Client: This site on a Streptomyces tetratricopeptide repeat protein mixes greasy and aromatic helix surfaces with charged side chains. How can a nanobody cover the former while giving the latter suitable partners?

Target sequence: MPLAERALRIDEAAYGPDDPYVSFDLVALATVHADLGDYATAVPLIARALRIREAHYPPDHLYIGYALLFKAQALHALNDPSAGEPARRGADILHRQLGRTHPKTEDAFALADRLRG

Starting nanobody: QVQLQQSGGGLVQAGGSLRLSCAASGRTLIDFGVGWFRQAPGKEREFVGGITPIGGITTYADSVRGRFTISRDDAKATVYLQMNSLKPEDTAVYYCATAYSARRVAREEDYFIWGQGTQVTVSS

Backbone model:
């Protein structure tokens, strides 16, 4: 935990708070929190990572698609009904980028179907 | 929970080639810097090479530079270690790991999720 927070702080200082590399440090920190069951802390970190990625990448980029799926899983763990929208958007991105039959695309649609609300 | 699944490895004659694979279960490696490390019997674990998530920028230990290549396939969410021109001194257990930092991939202390390890044995 402290090492993940330190990595984020170092990269923020070196590159600025909105640099694309910071979005990856944010996802790493969110992953540590999620692995500990702390989804309430993970969600804002993922949301910030998404804002950075949406400012730097095309809207259908896999970096955005996978982060949306992570956000959906974290929101679902919190019983937040807003999980459905990021799950559907994430699945659509994977479908466009990887194709209909790709295992990651199939997993994403299965998640989106479970979270249909 | 995120777990790394390694594949590849085995026994090969000197001068041969092997490819190791590293993938995450439950999540994707696309978001992480990934490093490869190795530990020979009776030695400390050492850095082999690493790759950043953005741009796929690679760094290698001097002992493997020019012989080993790290690549990532973001579509498959997998990172590979291609080992060519293998030597008996490359014999070790090889580990992949994910980094806390997207930029700093050469320091073992910056890694937090580790694969189970795979044996590579190079016979003379």
């Amino acid at each position: 935990m402290p090492l993940a927070e330190r990595a984020l702080r170092i990269d923020e200082a070196a590159y600025g708070p909105d640099d694309p590399y910071v979005s990856f440090d944010l996802v790493a920190l969110a992953t540590v929190h999620a692995d500990l069951g702390d989804y309430a802390t993970a969600v804002p970190l993922i949301a910030r990572a998404l804002r950075i990625r949406e400012a730097h990448y095309p809207p259908d980029h896999l970096y955005i698609g996978y982060a949306l799926l992570f956000k959906a899983q974290a929101l679902h763990a919190l019983n937040d009904p807003s999980a459905g929208e990021p799950a559907r958007r994430g699945a659509d991105i994977l479908h466009r980028q990887l194709g209909r039959t790709h295992p990651k695309t199939e997993d994403a649609f299965a998640l989106a179907d479970r979270l249909r609300g | 929970q995120v777990q790394l699944q390694q594949s590849g490895g085995g026994l090969v004659q000197a001068g041969g080639s092997l490819r190791l694979s590293c993938a995450a279960s439950g999540r994707t490696l696309i978001d992480f810097g990934v490093g490869w490390f190795r530990q020979a019997p009776g030695k400390e674990r050492e850095f082999v090479g690493g790759i950043t998530p953005i741009g796929g920028i690679t760094t290698y230990a001097d002992s493997v530079r020019g012989r080993f290549t790290i690549s990532r396939d973001d579509a498959k969410a997998t990172v590979y270690l291609q080992m060519n021109s293998l030597k008996p001194e490359d014999t070790a257990v090889y580990y992949c790991a994910t980094a806390y930092s997207a930029r700093r991939v050469a320091r073992e202390e910056d890694y937090f999720i580790w694969g189970q390890g795979t044996q590579v044995t190079v016979s003379s």

Consultant: Its loops have to match both shape and charge. The structures and binding effects here are all computed, not measured, and may be mistaken. Numbering is sequential along each chain, and mutations always refer to the binder.

Client: Binder Tyr100 in CDR3 touches target Leu3, Ala4 and Val32. Binder Ala102 meets target Tyr21 and Phe24, with a backbone hydrogen bond to Asp25. Is Y100G/A102V likely to make it stickier?

Consultant: No, likely far less sticky. No reliable pose emerges. Losing the ring or crowding position 102 could be responsible, so the parent sequence stays.

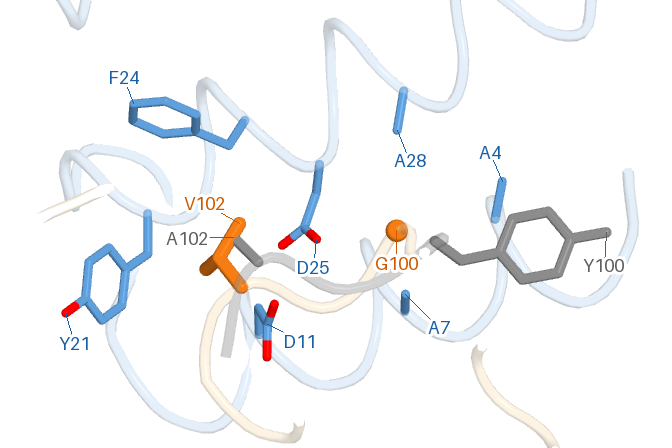
Y100G/A102V near target Ala4, Phe24 and Asp25, with old side chains gray, new ones orange and target residues blue. These views use one predicted model apiece and draw its polar contacts as dashes; a bond that most other predictions lack is treated as absent in the text.

Client: Binder Ile54 in CDR2 touches target Pro20, Tyr21 and Phe24, its backbone bonding to Tyr21. Is I54V/A102G, which also changes that CDR3 alanine, bad news?

Consultant: No, good news: predicted binding rises, and this becomes the parent sequence. Val54 trades target Pro20 for Tyr63, both backbone bonds survive, and binder Arg103 gains a salt bridge to target Asp19. Smaller side chains may let the loops settle, though neither mutation is isolated.

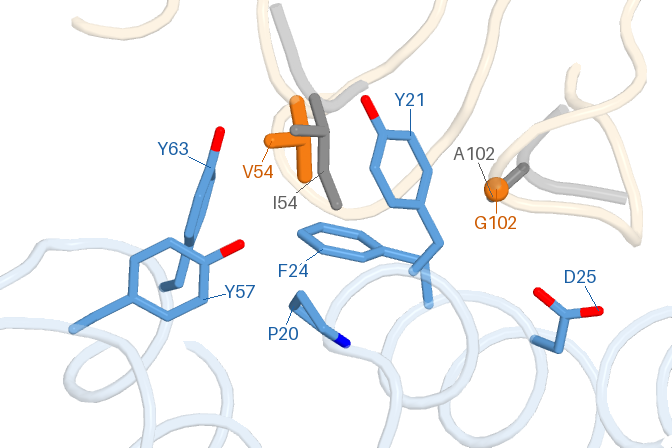
I54V/A102G near target Tyr21, Phe24, Asp25 and Tyr63.

Client: In CDR3, Ser101 hydrogen-bonds to target Asp11, while Arg103 lies against target Tyr15 and Tyr21 and pairs with Asp19. Describe how S101K/R103W should bind.

Consultant: Far more weakly than the parent sequence, the predictions say, with no dependable placement. Tryptophan cannot form the salt bridge, and lysine may be too long for the serine's spot.

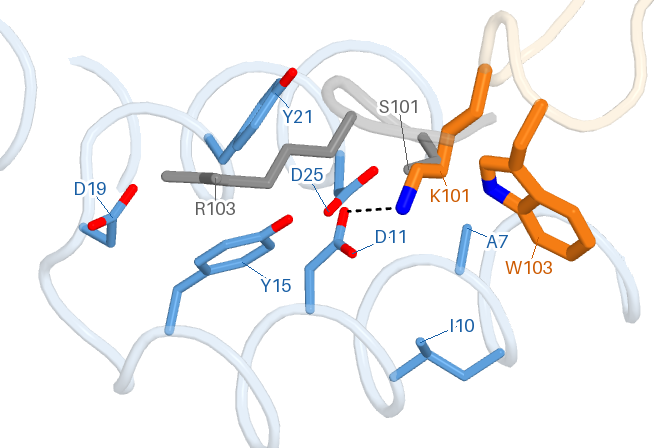
S101K/R103W near target Asp11, Tyr15, Asp19 and Tyr21.

Client: Binder Asp31 in CDR1 touches target Val27 and forms a salt bridge with Arg53. Binder Tyr100 now rests on target Leu3 and Ala4. Any penalty from D31W/Y100M?

Consultant: Yes, a large predicted penalty. The complex is too uncertain to read contacts from, but the variant gives up both a charge pair and a rigid ring, and either could matter.

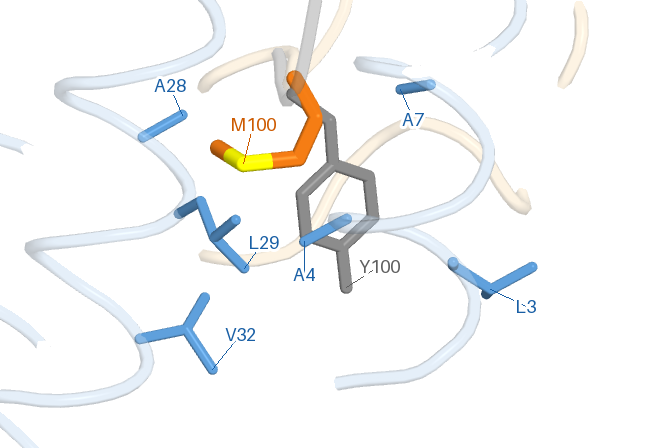
Y100M near target Leu3, Ala4 and Val32, with the variant laid onto the earlier pose.

Client: Beside binder Arg103, the partner of target Asp19, Arg104 forms a salt bridge with target Asp11. What would you expect from R103Y/R104I?

Consultant: Expect much weaker binding. Tyr103 touches target Asp11, Tyr15 and Tyr21, but Ile104 finds no lasting partner, and binder Gln1 leaves target Asp35. Aromatic contact probably cannot repay two lost salt bridges.

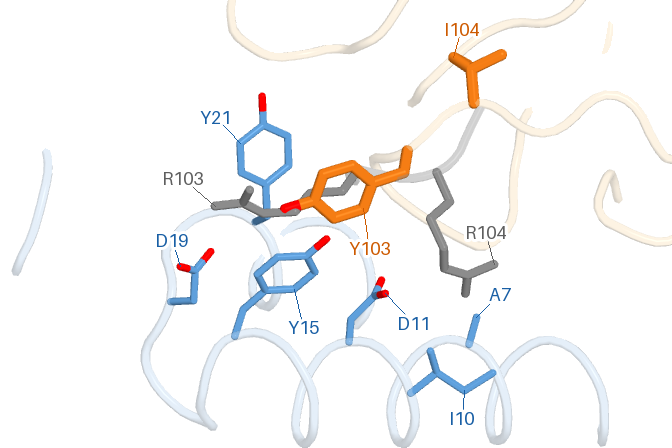
R103Y/R104I near target Asp11, Tyr15, Asp19 and Tyr21.

Client: Does D31L/Y100N weaken or strengthen the grip? It replaces the partner of target Arg53 and the ring on target Leu3 and Ala4.

Consultant: Weakens it greatly, by prediction, leaving no credible pose. The chemistry looks mismatched twice: a hydrocarbon facing a charge, and a polar amide facing a greasy patch.

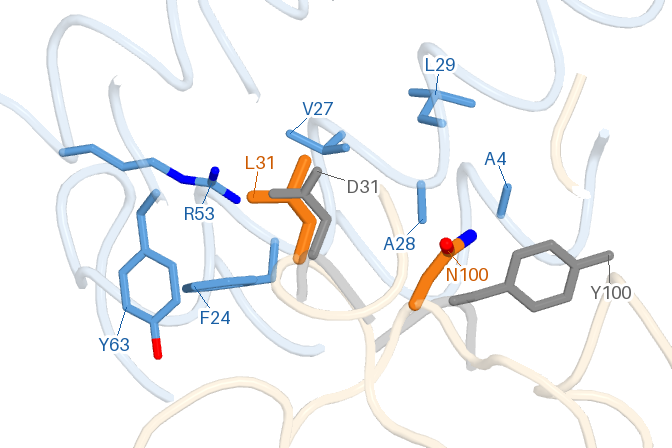
D31L/Y100N near target Ala4, Val27 and Arg53, with the variant laid onto the earlier pose.

Client: Binder Phe32 in CDR1 covers target Ala28 and Thr31. Binder Val54 touches target Tyr21, Phe24 and Tyr63, with a backbone bond to Tyr21. Is F32Y/V54P likely to be stickier?

Consultant: No, likely much less sticky, and its position on the target is unresolved. Proline restricts the backbone and lacks an amide hydrogen, which may disturb CDR2. The added hydroxyl at 32 could also fit poorly.

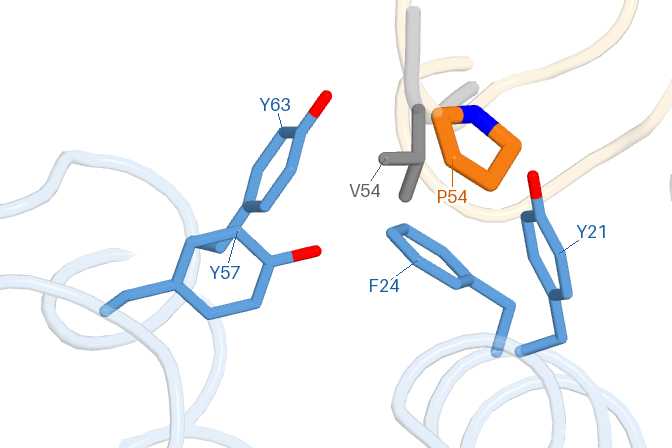
V54P near target Tyr21, Phe24 and Tyr63.

Client: Binder Pro53 in CDR2 rests on target Phe24, its backbone bonding to Tyr63. Is P53A/Y100F, which also alters the ring on target Leu3 and Ala4, bad news?

Consultant: Yes, predicted binding suffers badly. Both new residues keep the old contacts, Phe100 adds target Val32, and binder Arg103 bonds to target Tyr15. However, binder Val54 and Gly102 lose their backbone bonds, and Val54 leaves target Tyr63. Proline's stiffness may help align the interface, though the missing hydroxyl could matter too.

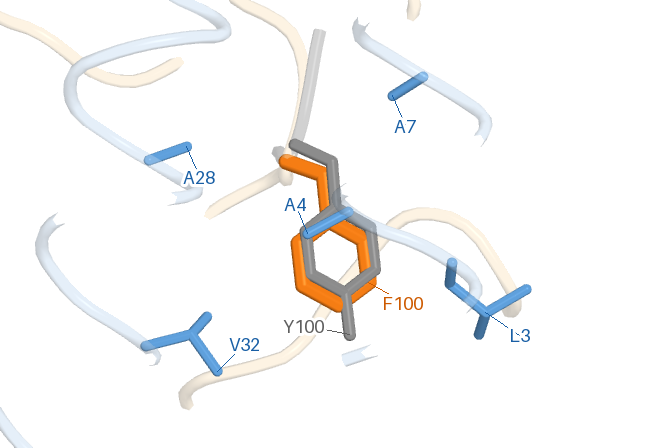
Y100F near target Leu3, Ala4 and Val32.

Client: Binder Val54 sits among target Tyr21, Phe24 and Tyr63, while Ile113 in CDR3 only grazes target Thr31. Describe how V54M/I113Y should bind.

Consultant: More tightly than the parent sequence in the model, so both mutations carry forward. Met54 touches target Pro20, Tyr21, Phe24 and Tyr57 and keeps the backbone bond. Tyr113 lies against target Thr31 and Asp35 and hydrogen-bonds to the latter, which binder Gln1 leaves. Flexible methionine plausibly suits the aromatic cluster, and tyrosine the polar edge.

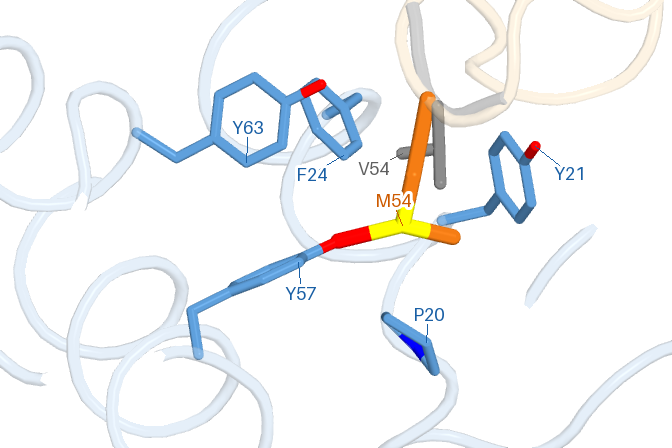
V54M near target Pro20, Tyr21, Phe24 and Tyr57.

Client: Any penalty from Y100I/R104T, replacing the ring on target Leu3 and Ala4 and the salt bridge to target Asp11?

Consultant: Yes, a heavy one is predicted. Ile100 keeps the ring's partners, but Thr104 makes no stable contact. Binder Ser101 also releases target Asp11, and binder Met54 loses target Tyr57 and its backbone bond. Leaving Asp11 without either partner is a plausible cause.

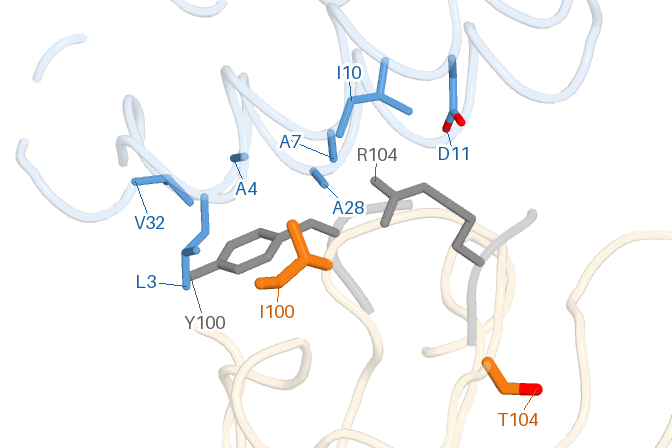
Y100I/R104T near target Leu3, Ala4 and Asp11.

Client: What would you expect from D31S/Y100L? The old residues meet target Val27 and Arg53, and Leu3 and Ala4, respectively.

Consultant: Expect far weaker binding. Leu100 holds the same partners, while Ser31 merely brushes target Phe24, Val27, Arg53 and Tyr66. A short, neutral hydroxyl is probably a poor substitute for the carboxylate.

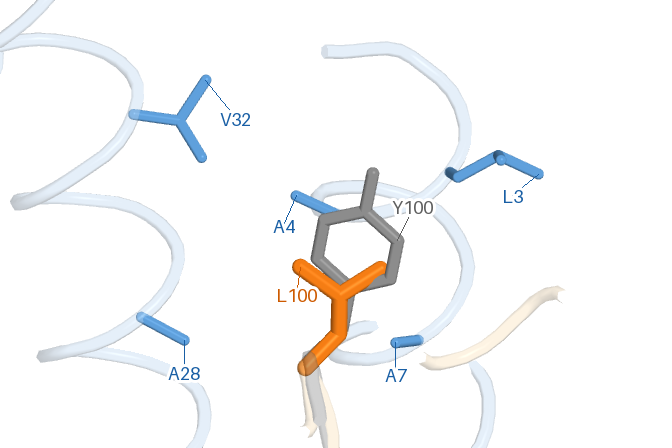
Y100L near target Leu3, Ala4 and Val32.

Client: Binder Gly55 in CDR2 skims target Tyr21, and binder Arg104 pairs with target Asp11. Does G55L/R104Y weaken or strengthen the grip?

Consultant: Weakens it sharply in the prediction. Neither new side chain engages the target steadily. Binder Pro53 and Met54 lose their backbone bonds, and binder Ile30 leaves target Leu62. New contacts, including binder Asp74 with target Tyr63, suggest a shifted pose, perhaps from the lost charge or from a turn that needs glycine.

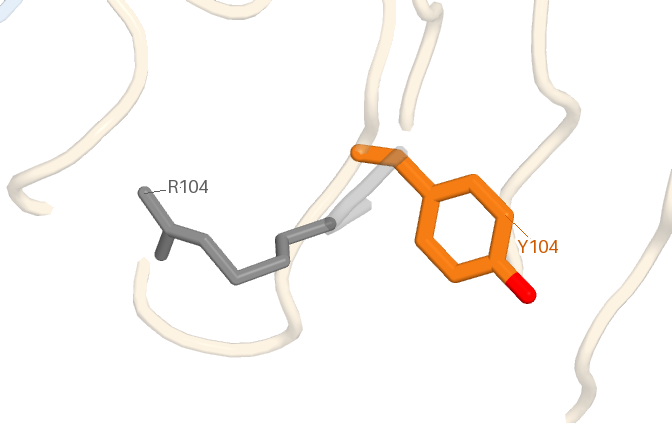
R104Y with the old binder laid onto the new pose, where no target residue is close enough to draw.

Client: Binder Ile30 in CDR1 nestles against target Leu62, Tyr63 and Tyr66. Binder Arg103 spans target Tyr15, Tyr21 and Asp19. Is I30F/R103K likely to be stickier?

Consultant: No, likely far less sticky. Phe30 loses target Leu62, and Lys103 keeps the tyrosines but not the salt bridge. The backbone bonds of binder Pro53 and Met54 go too, despite some new contacts elsewhere. Arginine's reach and isoleucine's shape may both count.

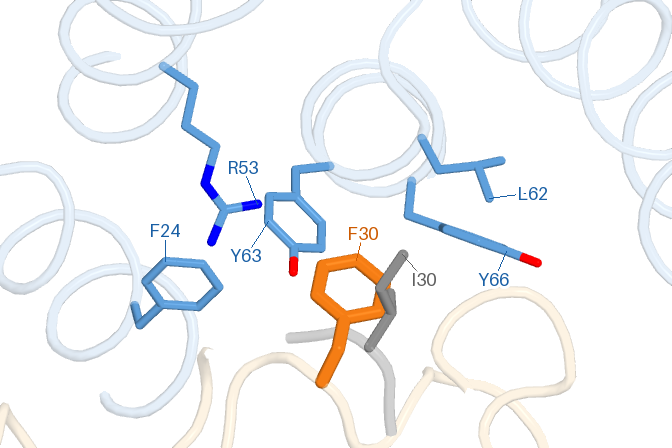
I30F near target Leu62, Tyr63 and Tyr66.

Client: Is I30V/F32W bad news? Binder Ile30 reaches target Leu62, Tyr63 and Tyr66, and binder Phe32 covers target Ala28 and Thr31.

Consultant: Yes, modelled binding suffers greatly. Val30 loses target Leu62, and Trp32 loses target Ala28. Valine may be too short and tryptophan too broad for these spots.

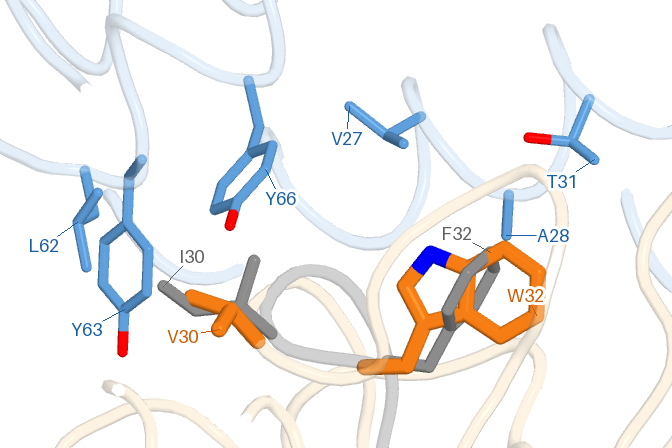
I30V/F32W near target Ala28, Thr31, Leu62 and Tyr63.

Client: Describe how D31L/Y100K should bind, changing the residues that face target Arg53 and the Leu3 and Ala4 patch.

Consultant: Much more weakly than the parent sequence, by prediction, with no trustworthy arrangement. The salt bridge is impossible again, and lysine's charge probably sits badly on a nonpolar surface.

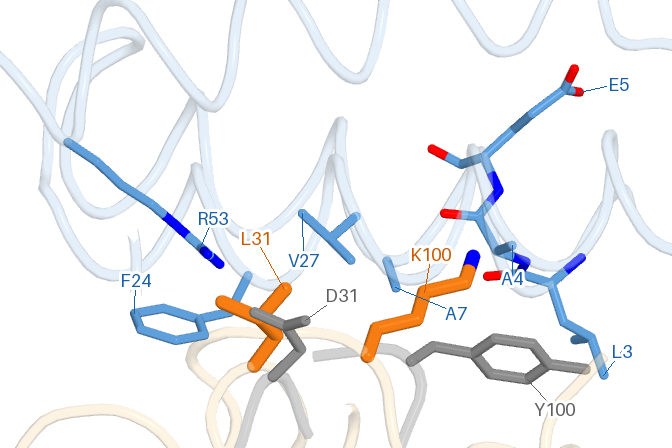
D31L/Y100K near target Leu3, Ala4 and Arg53, with the variant laid onto the earlier pose.

Client: Binder Thr28 in CDR1 touches target Tyr66, and binder Gly102 bonds through its backbone to target Asp25. Any penalty from T28Y/G102A?

Consultant: Yes, a large computed penalty. Tyr28 adds target Lys104, and Ala102 regains target Tyr21 and Phe24. Yet binder Arg104 loses its salt bridge, Pro53 its backbone bond, and Met54 its contact with target Tyr57. Added bulk may displace the loops, but the starting design accommodates Ala102, so its share is unclear.

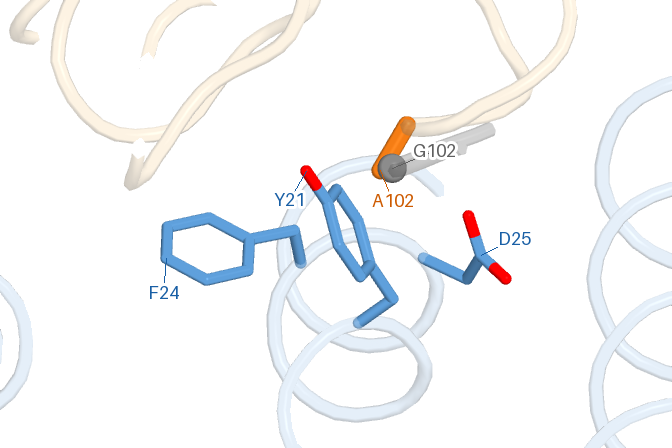
G102A near target Tyr21, Phe24 and Asp25.

Client: What would you expect from Y100I/Y113L, replacing the tyrosine on target Leu3 and Ala4 and the one on target Thr31 and Asp35?

Consultant: Expect weaker binding. Ile100 adds target Ala7, but Leu113 has no consistent contact. Binder Arg27 picks up a salt bridge to target Asp35, and binder Phe112 reaches target Thr31, perhaps cushioning the loss. The drop is milder than with Y100I/R104T, hinting that Arg104 matters more than Tyr113.

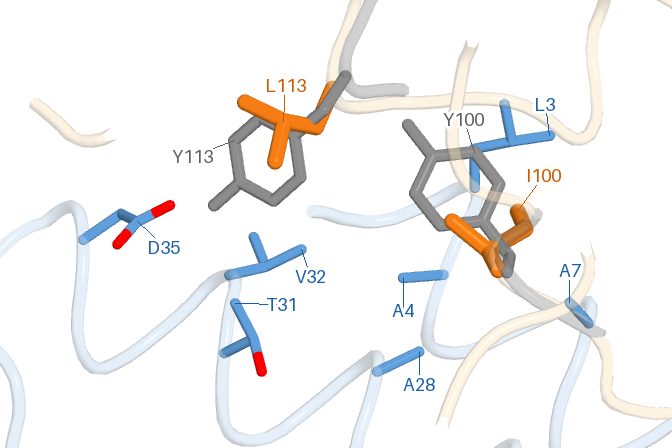
Y100I/Y113L near target Leu3, Ala7, Thr31 and Asp35.

Client: Binder Phe32 covers target Ala28 and Thr31, while Ile57 in CDR2 hardly reaches target Tyr21. Does F32L/I57R weaken or strengthen the grip?

Consultant: Weakens it markedly, the predictions say. Leu32 keeps only target Ala28, and Arg57 finds no steady partner. Binder Val2 and Asp31 gain contacts with target Asp35 and Phe24, respectively. The smaller footprint at 32 may contribute, but the contacts don't fully explain so large a drop.

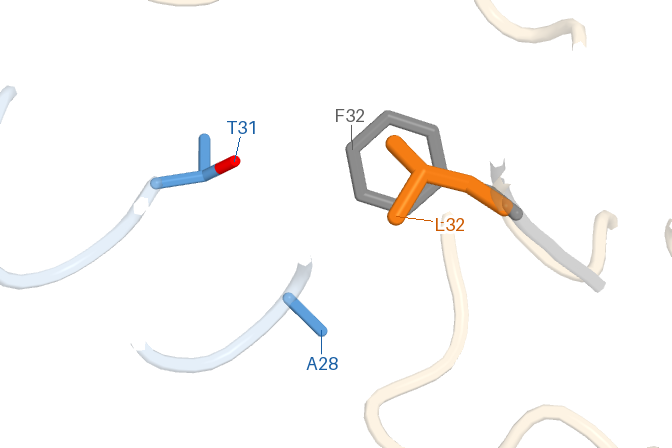
F32L near target Ala28 and Thr31.

Client: Which design comes out best, and what does this target want?

Consultant: The V54M/I113Y variant, which differs from the start by I54M/A102G/I113Y. It has a confidently modelled interface and is predicted to bind better than the starting nanobody.

Final sequence: QVQLQQSGGGLVQAGGSLRLSCAASGRTLIDFGVGWFRQAPGKEREFVGGITPMGGITTYADSVRGRFTISRDDAKATVYLQMNSLKPEDTAVYYCATAYSGRRVAREEDYFYWGQGTQVTVSS

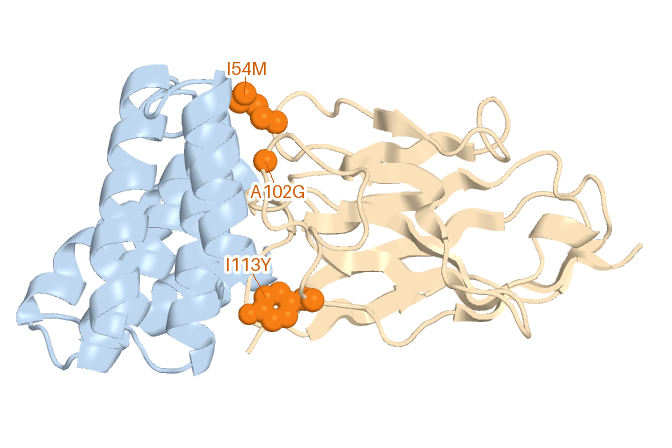
The whole final complex, with the target pale blue, the binder pale orange and side chains that differ from the start as orange spheres.

Consultant: Every variant changes two positions, so individual preferences are inferences. The predictions favor matched charges: binder Asp31 for target Arg53, Arg103 for target Asp19, and Arg104 with Ser101 for target Asp11.

They also favor well-fitted nonpolar surfaces: binder Ile30 against target Leu62, Tyr63 and Tyr66, Phe32 over target Ala28 and Thr31, Tyr100 on target Leu3 and Ala4, and Pro53 and Met54 around target Phe24. Binder position 102 seems best kept small, with its backbone bonded to target Asp25, and position 113 suits a ring that can hydrogen-bond to target Asp35.

They argue against removing salt bridges, resizing the CDR1 hydrophobic residues, putting a polar or tiny residue at 100, and moving proline into or out of CDR2. Extra contacts are not favored when they cost the charge pairs and backbone bonds that appear to hold the loops in place.